The starting design is an antibody Fv that sits against a mostly helical surface of its target, a DUF1330 domain-containing protein from Pseudomonadota. All structures and binding changes here are computed, not measured.

Target sequence: MAAYLIADVDITDAAVFEEYRRDVPATEARYGGRYIARGGATKVLEGDWEPHRLVIVEFPNMASLMEWYDSPEYGRLKAIRERSARTRIIALEGMIPTD

Starting design: VH: EVQLVQSGAEVKKPGESLKISCKGSGYTSTNDYIAWVRQMPGKGLEWMGMILPQLSYTRYSPSFQGQVTISADKSITTAYLQWSSLKASDTAMYYCAREDRKTSHSLFYWGQGTLVTVSS VL: DIVMTQTPLSSPVTLGQPASISCRSSQSLLYSNGNDYLSWLQQRPGQPPRLLIYKASNRASGVPDRFSGSGAGTDFTLKISRVEAEDVGVYYCMQGLDFPYTFGGGTKVEIK

Backbone model:
């Protein structure tokens, strides 16, 4: 059952953030991650939520997503992201057909 | 079953170019890293670098940065190691290896090796 | 680069007796996720390397239970409880924590 990393990224230093953007896909792929959306255009349909840069990454399951998030190779990139962007990130469990 | 099959032994002269290959089969995801490992005659193992074929993403050991090129053709599940100008000191056995997801950060699958001999 | 130091360089052993190989890293291989990113490889004469142990203590698939890994942080040990003739070869530790991945210098196990 899939799990989704959902990130709203407000880039504050584009040059530094590019280092993160270049290298992070390989770390996700190592744990079975694949992009569903990566900074695509958004259209506000209702309300006043206006996300910055939205990223959605699908992982095979929550365990794989958490292994990636807690991995040493992502940890190095997390530091780069934190100094170059303000982010809100959640892990969302996909559909559970039981109960 | 996962297999890594490397191209055959090479005998070359200094200054010649060379491209050796590592073809994967069985479980062949372009999401898995393929590493190249050098073993000089009578010596230990050296990690040269790796590629993630899906993204053409490479990382090199500093000792090999600029000395070799690692590439891949994901359409035929093949990774390559190449030199533009061989030196006698490039004489060695070259292995390809890849991770298994359960043994992440480890090299579980190994090719049979490609012996490269560079002599004048 | 993380430096990996193996001892001994050579370990002659009597068949059926234990062997013990030490590996020390220049910095901790324990990451905050609780894993020690240390592997052990076996290379029999004329053959490619073979993974024996990953994450310090886990046997890879198909590896006999006479092989065991232990240790944490900077100090790791590979043990062979009863050496068999097929165990002759060179054993390497490898760190997989940080690029470039690095190997120990190897320990030759041979029958005396």
């Amino acid at each position: 059952m899939a799990a989704y990393l959902i990130a709203d990224v407000d880039i504050t230093d584009a040059a530094v953030f590019e280092e993160y953007r270049r290298d992070v896909p390989a770390t996700e792929a190592r744990y079975g991650g694949r992009y569903i959306a990566r900074g695509g255009a958004t259209k506000v349909l209702e309300g006043d939520w206006e996300p910055h840069r939205l990223v959605i990454v699908e992982f095979p399951n929550m365990a794989s997503l958490m292994e990636w998030y807690d991995s040493p190779e992502y940890g190095r990139l997390k530091a780069i992201r934190e100094r170059s962007a303000r982010t809100r990130i959640i892990a969302l469990e996909g559909m559970i057909p039981t109960d | 079953e996962v297999q890594l099959v490397q191209s055959g032994a090479e005998v070359k002269k200094p200054g010649e170019s060379l491209k050796i290959s590592c073809k994967g089969s069985g479980y062949t995801s372009t999401n898995d890293y393929i590493a190249w490992v050098r073993q000089m005659p009578g010596k230990g193992l050296e990690w040269m670098g790796m590629i993630l074929p899906q993204l053409s993403y490479t990382r090199y050991s500093p000792s090999f940065q600029g000395q070799v090129t690692i590439s891949a053709d994901k359409s035929i599940t093949t990774a390559y190691l190449q030199w533009s100008s061989l030196k006698a000191s490039d004489t060695a056995m070259y292995y390809c290896a890849r991770e298994d997801r359960k043994t992440s950060h480890s090299l579980f699958y190994w090719g049979q090796g490609t012996l490269v001999t560079v002599s004048s | 680069d993380i430096v990996m130091t193996q001892t001994p360089l050579s370990s002659p052993v009597t068949l059926g007796q234990p062997a013990s190989i030490s590996c020390r890293s220049s910095q901790s291989l324990l990451y905050s996720n609780g894993n020690d990113y240390l592997s052990w490889l076996q290379q029999r004469p004329g053959q490619p390397p073979r993974l024996l142990i990953y994450k310090a203590s886990n046997r890879a698939s198909g590896v006999p239970d006479r092989f065991s890994g232990s240790g944490a942080g900077t100090d790791f040990t590979l043990k062979i409880s009863r050496v068999e003739a097929e165990d002759v070869g060179v054993y390497y530790c490898m760190q997989g924590l940080d690029f470039p991945y690095t190997f120990g210098g190897g320990t030759k196990v041979e029958i005396k």

The prefixes H: and L: mark the antibody's heavy and light chains, each numbered sequentially, and unprefixed residues belong to the target. H:Tyr33, H:Glu99, H:His105 and L:Tyr101 gather around Arg30, while CDR-H2 lies against Asp23, Pro25 and Ala26. L:Tyr31, L:Tyr37, L:Leu97 and H:His105 surround Pro72.

## Step 1: L:Tyr101Asp

What happens when this CDR-L3 tyrosine becomes aspartate?

Prediction: L:Tyr101Asp is expected to reduce affinity. The tyrosine hydrogen-bonds to Arg30, and the mutant cannot be placed reliably on the target. Although its charge complements arginine, aspartate may be too short to take over that bond. The starting design remains the running best.

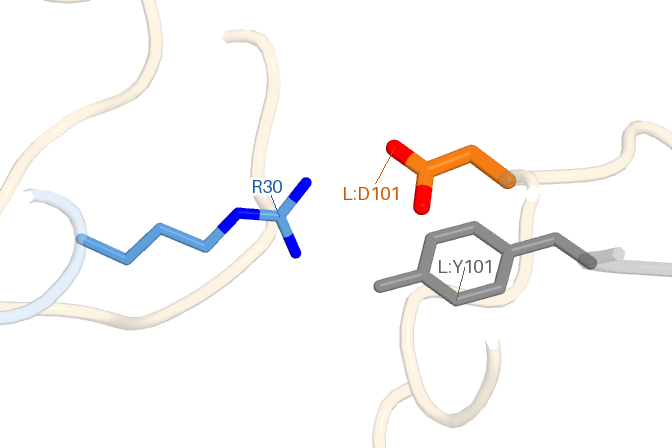
L:Tyr101Asp is shown with Arg30, the old side chain in gray, the new one in orange and the target in blue. These views use one predicted model apiece and draw its polar contacts as dashes; the discussion ignores those that don't recur across predictions.

## Step 2: H:Lys102Pro

How does proline compare with lysine in CDR-H3?

Prediction: With H:Lys102Pro, predicted affinity rises sharply, giving a new running best. Neither residue holds a consistent target contact at this stage. Elsewhere, the backbones of H:Asn31 and L:Leu97 gain hydrogen bonds to Arg30 and Arg76, respectively, and L:Asp98 settles against Arg76, while H:His105 loses its packing with Arg30. Proline restricts the backbone, so it may shape the loop in a way that seats its neighbours better.

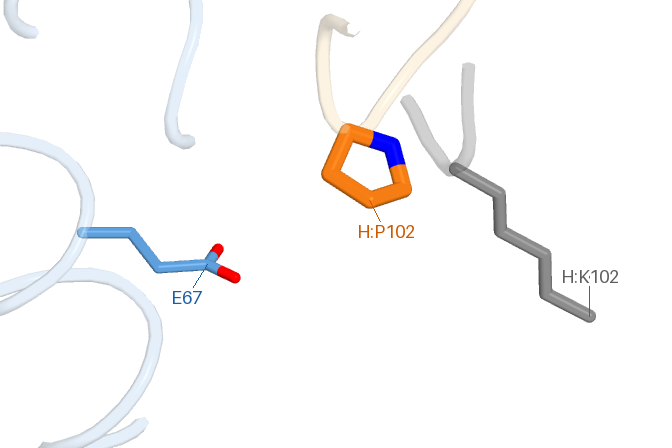
H:Lys102Pro is shown with target Glu67.

## Step 3: L:Tyr31Gln

What follows from replacing this CDR-L1 tyrosine with glutamine?

Prediction: L:Tyr31Gln is strongly disfavored by the calculation and is dropped. The tyrosine rests against Ser71 and Pro72, and no dependable binding arrangement emerges without it. Aromatic rings stack well on proline, and a flexible amide probably cannot supply the same broad surface.

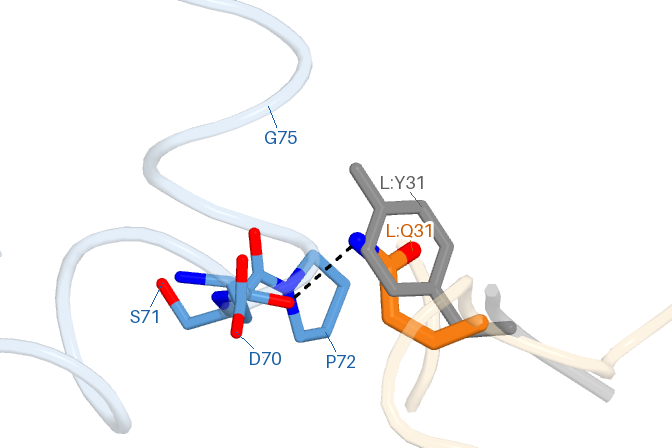
L:Tyr31Gln appears with target Asp70, Ser71, Pro72 and Gly75.

## Step 4: H:Asn31Arg

What does arginine do in place of this CDR-H1 asparagine?

Prediction: H:Asn31Arg is predicted to weaken binding, so asparagine stays. It touches Ala29 and hydrogen-bonds through its backbone to Arg30. Arginine instead lies against Arg30 and Gly32 without that bond, suggesting that the longer side chain disturbs a close backbone fit.

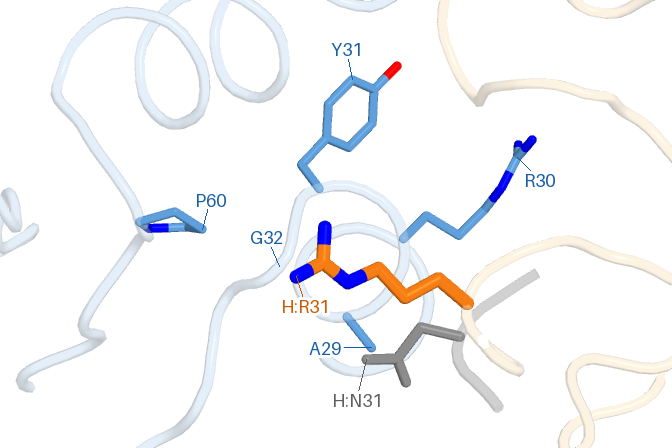
H:Asn31Arg is drawn with target Ala29, Arg30, Tyr31, Gly32 and Pro60.

## Step 5: H:Asn31Gln

How does glutamine fare at the same position?

Prediction: Predicted affinity falls with H:Asn31Gln, leaving the running best unchanged. Glutamine only grazes Ala29, Arg30 and Gly32, the backbone hydrogen bond disappears, and L:Asn33 loses its packing against Asp70. Since the amide is preserved, extra length is again the likely problem.

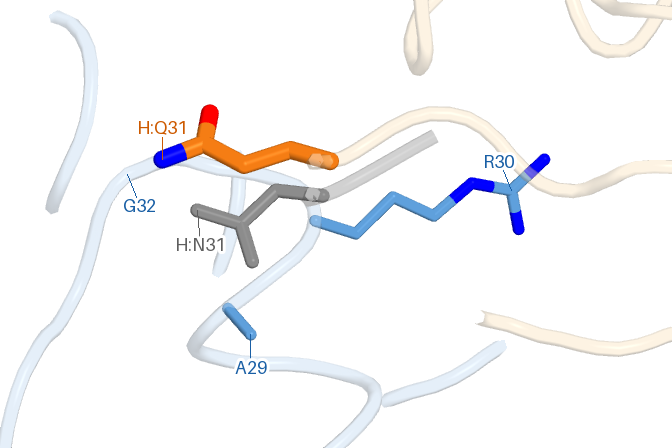
H:Asn31Gln is shown with target Ala29, Arg30 and Gly32.

## Step 6: H:Glu99Arg

What is the effect of reversing this charge in CDR-H3?

Prediction: The modelled interface deteriorates severely, and H:Glu99Arg is set aside. Glutamate forms a salt bridge with Arg30, whereas the mutant's position on the target is uncertain. Losing a well-placed carboxylate is a plausible cause, perhaps compounded by repulsion between the arginines.

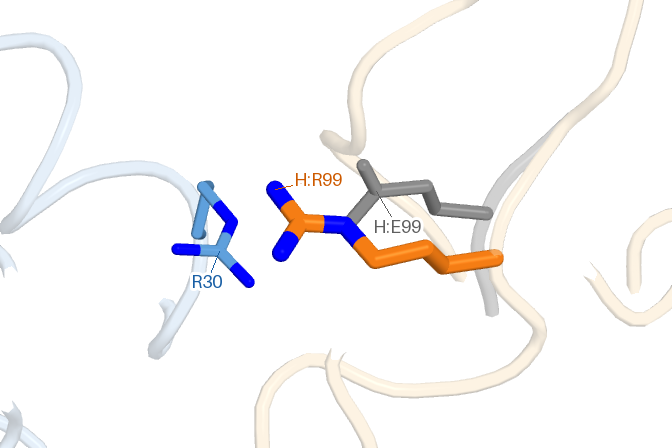
H:Glu99Arg appears with target Arg30.

## Step 7: L:Asn33Asp

What happens when this CDR-L1 amide becomes an acid?

Prediction: L:Asn33Asp is expected to reduce affinity greatly and is not kept. Asparagine lies against Asp70 and hydrogen-bonds to its backbone, while the mutant yields no trustworthy complex. Aspartate has a similar shape, so the penalty probably comes from losing a hydrogen-bond donor or bringing negative charge beside Asp70.

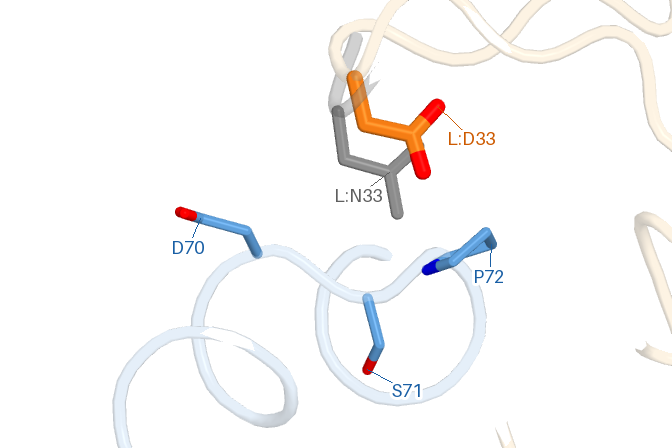
L:Asn33Asp is drawn with target Asp70, Ser71 and Pro72.

## Step 8: H:Asp32Leu

What follows from exchanging this CDR-H1 aspartate for leucine?

Prediction: H:Asp32Leu is predicted to strengthen binding and joins H:Lys102Pro in the running best. Aspartate only brushes Arg30 and leucine has no persistent target contact, so the benefit appears indirect. The H:Pro102 backbone gains a hydrogen bond to Arg30, and H:Asn31 trades its earlier contacts for hydrogen bonds to the backbones of Ala29 and Arg30. These gains may outweigh the loss of packing between L:Asn33 and Asp70.

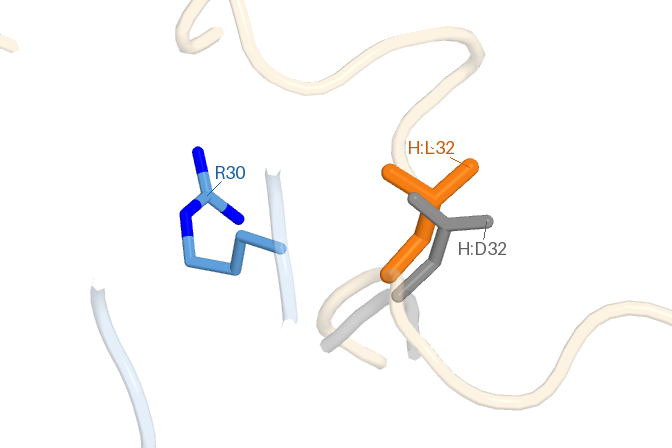
H:Asp32Leu is shown with target Arg30.

## Step 9: H:Glu99Asp

How does a shorter acid compare with this CDR-H3 glutamate?

Prediction: Predicted affinity falls steeply with H:Glu99Asp, so glutamate stays. Both acids form the salt bridge with Arg30, but H:Leu52 no longer rests against that arginine. The shorter side chain may draw Arg30 out of position, which would make reach important as well as charge.

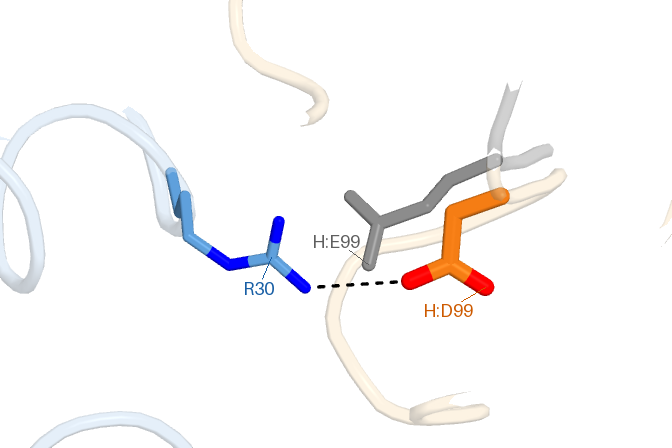
H:Glu99Asp appears with target Arg30.

## Step 10: L:Tyr37Ala

What does alanine do in place of this CDR-L1 tyrosine?

Prediction: L:Tyr37Ala is predicted to weaken binding considerably and is discarded. Tyrosine sits against Pro72, and the alanine variant cannot be positioned with confidence. Removing the ring probably opens one side of the pocket that holds the proline.

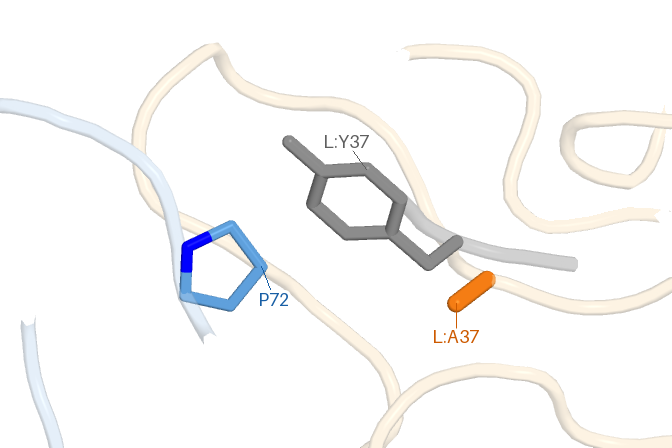
L:Tyr37Ala is drawn with target Pro72.

## Step 11: L:Asp98Gln

What happens when this CDR-L3 aspartate becomes glutamine?

Prediction: L:Asp98Gln leaves predicted affinity about the same and is not carried forward. Aspartate forms a salt bridge with Arg76, whereas glutamine finds no lasting partner. The bridge apparently adds little, as can happen when water competes for both charges.

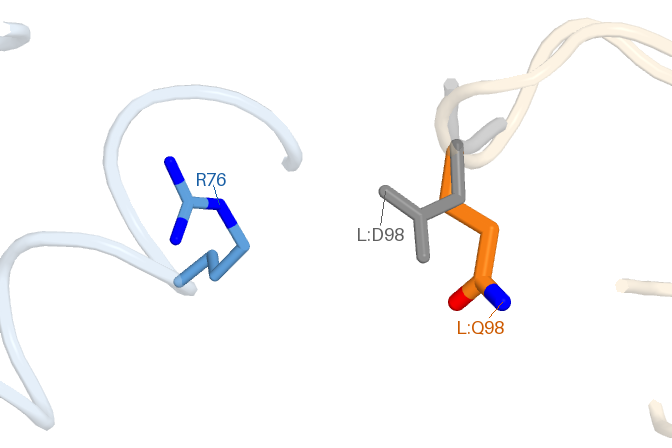
L:Asp98Gln is shown with target Arg76.

## Step 12: L:Phe99Glu

How does glutamate compare with phenylalanine in CDR-L3?

Prediction: The modelled interface improves, and L:Phe99Glu enters the running best. Neither side chain consistently touches the target, though L:Asn33 regains its packing against Asp70. Longer-range attraction to Arg76 is possible, but the contacts do not establish a cause.

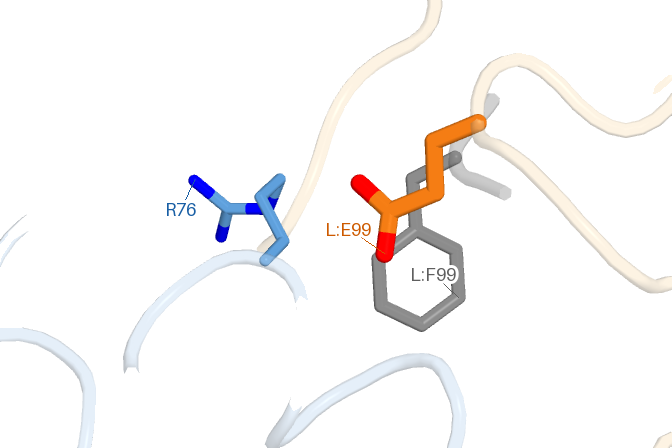
L:Phe99Glu appears with target Arg76.

## Step 13: H:Thr103Glu

What is the effect of replacing this CDR-H3 threonine with glutamate?

Prediction: H:Thr103Glu is roughly neutral in the calculation, and the running best stands. Threonine touches Glu67, while glutamate puts a like charge near it. H:Asn31 also gains packing against Ala29 and loses its hydrogen bond to the Arg30 backbone. These changes may balance, or each may be small.

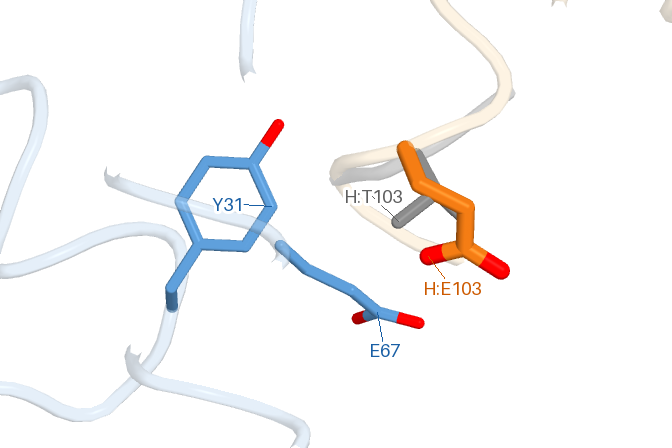
H:Thr103Glu is drawn with target Tyr31 and Glu67.

## Step 14: H:Tyr57Lys

How does lysine fare in place of this CDR-H2 tyrosine?

Prediction: H:Tyr57Lys is disfavored by the calculation, so tyrosine stays. Both residues lie against Asp23 and Ala26, and lysine replaces the hydrogen bond to Asp23 with a salt bridge. It also brings positive charge near Arg22. That repulsion, along with the missing ring, may cost more than the bridge returns.

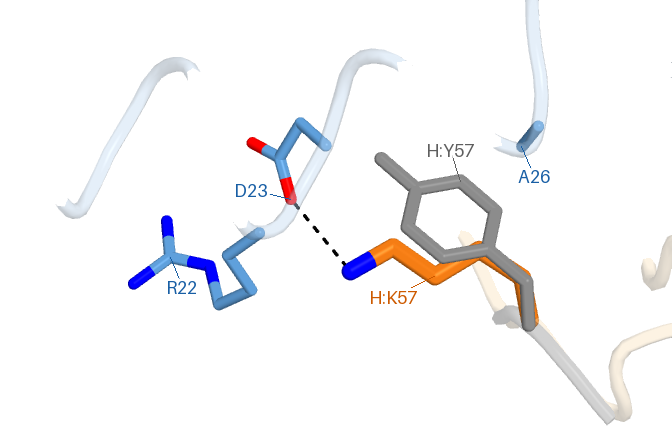
H:Tyr57Lys is shown with target Arg22, Asp23 and Ala26.

## Step 15: L:Tyr37Gln

What does glutamine do at this CDR-L1 position?

Prediction: L:Tyr37Gln is expected to reduce affinity sharply and is not adopted. Like tyrosine, glutamine touches Pro72. H:His105 gains packing against Glu73 and L:Tyr31 gains a hydrogen bond to the Ser71 backbone, but H:Arg59 comes near the like-charged Arg22. Together with the alanine result, this suggests that Pro72 is best met by a broad aromatic face.

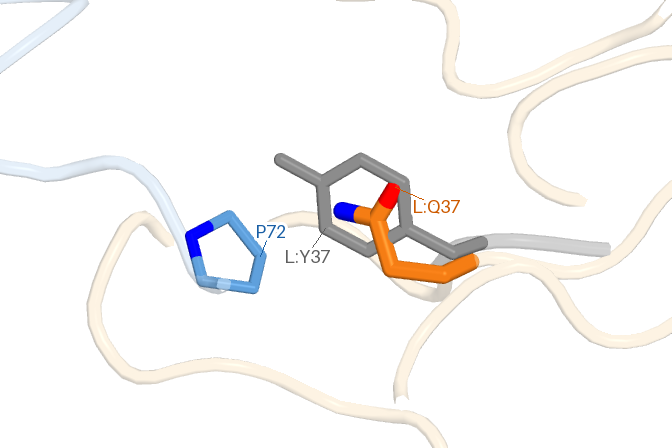
L:Tyr37Gln appears with target Pro72.

## The best design overall

The top-ranked variant combines H:Asp32Leu, H:Lys102Pro and L:Phe99Glu. Its interface is modelled with confidence, and its predicted affinity is far above that of the starting design.

Final design: VH: EVQLVQSGAEVKKPGESLKISCKGSGYTSTNLYIAWVRQMPGKGLEWMGMILPQLSYTRYSPSFQGQVTISADKSITTAYLQWSSLKASDTAMYYCAREDRPTSHSLFYWGQGTLVTVSS VL: DIVMTQTPLSSPVTLGQPASISCRSSQSLLYSNGNDYLSWLQQRPGQPPRLLIYKASNRASGVPDRFSGSGAGTDFTLKISRVEAEDVGVYYCMQGLDEPYTFGGGTKVEIK

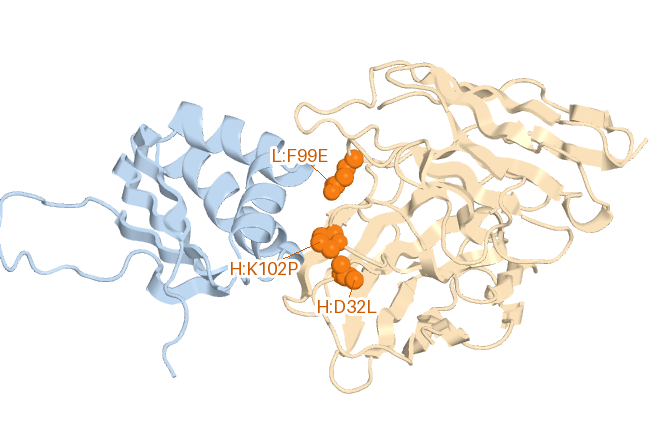
The whole final complex shows the target in pale blue and the antibody in pale orange, with side chains that differ from the start as orange spheres.

## What this target wants

The predictions favor a binder that holds both Arg30 and Pro72. Around Arg30, they prefer an acid with glutamate's reach at H:Glu99, a hydrogen-bonding tyrosine at L:Tyr101 and a compact amide at H:Asn31. Around Pro72, they prefer aromatic rings at L:Tyr31 and L:Tyr37, with a neutral amide at L:Asn33 facing Asp70. Over Asp23 and Ala26, the uncharged ring of H:Tyr57 is favored over lysine.

The calculation also rewards supporting residues. Rigid H:Pro102 lies against Arg30 and target Tyr31 in the final model and hydrogen-bonds to both through its backbone, while hydrophobic H:Leu32 and acidic L:Glu99 seem to help indirectly. L:Asp98 and H:Thr103 each tolerate the one substitution tried.

To preserve predicted affinity, avoid replacing the tyrosines around Pro72, shortening H:Glu99 or reversing its charge, lengthening H:Asn31, or placing like charges beside Asp70 or Arg22.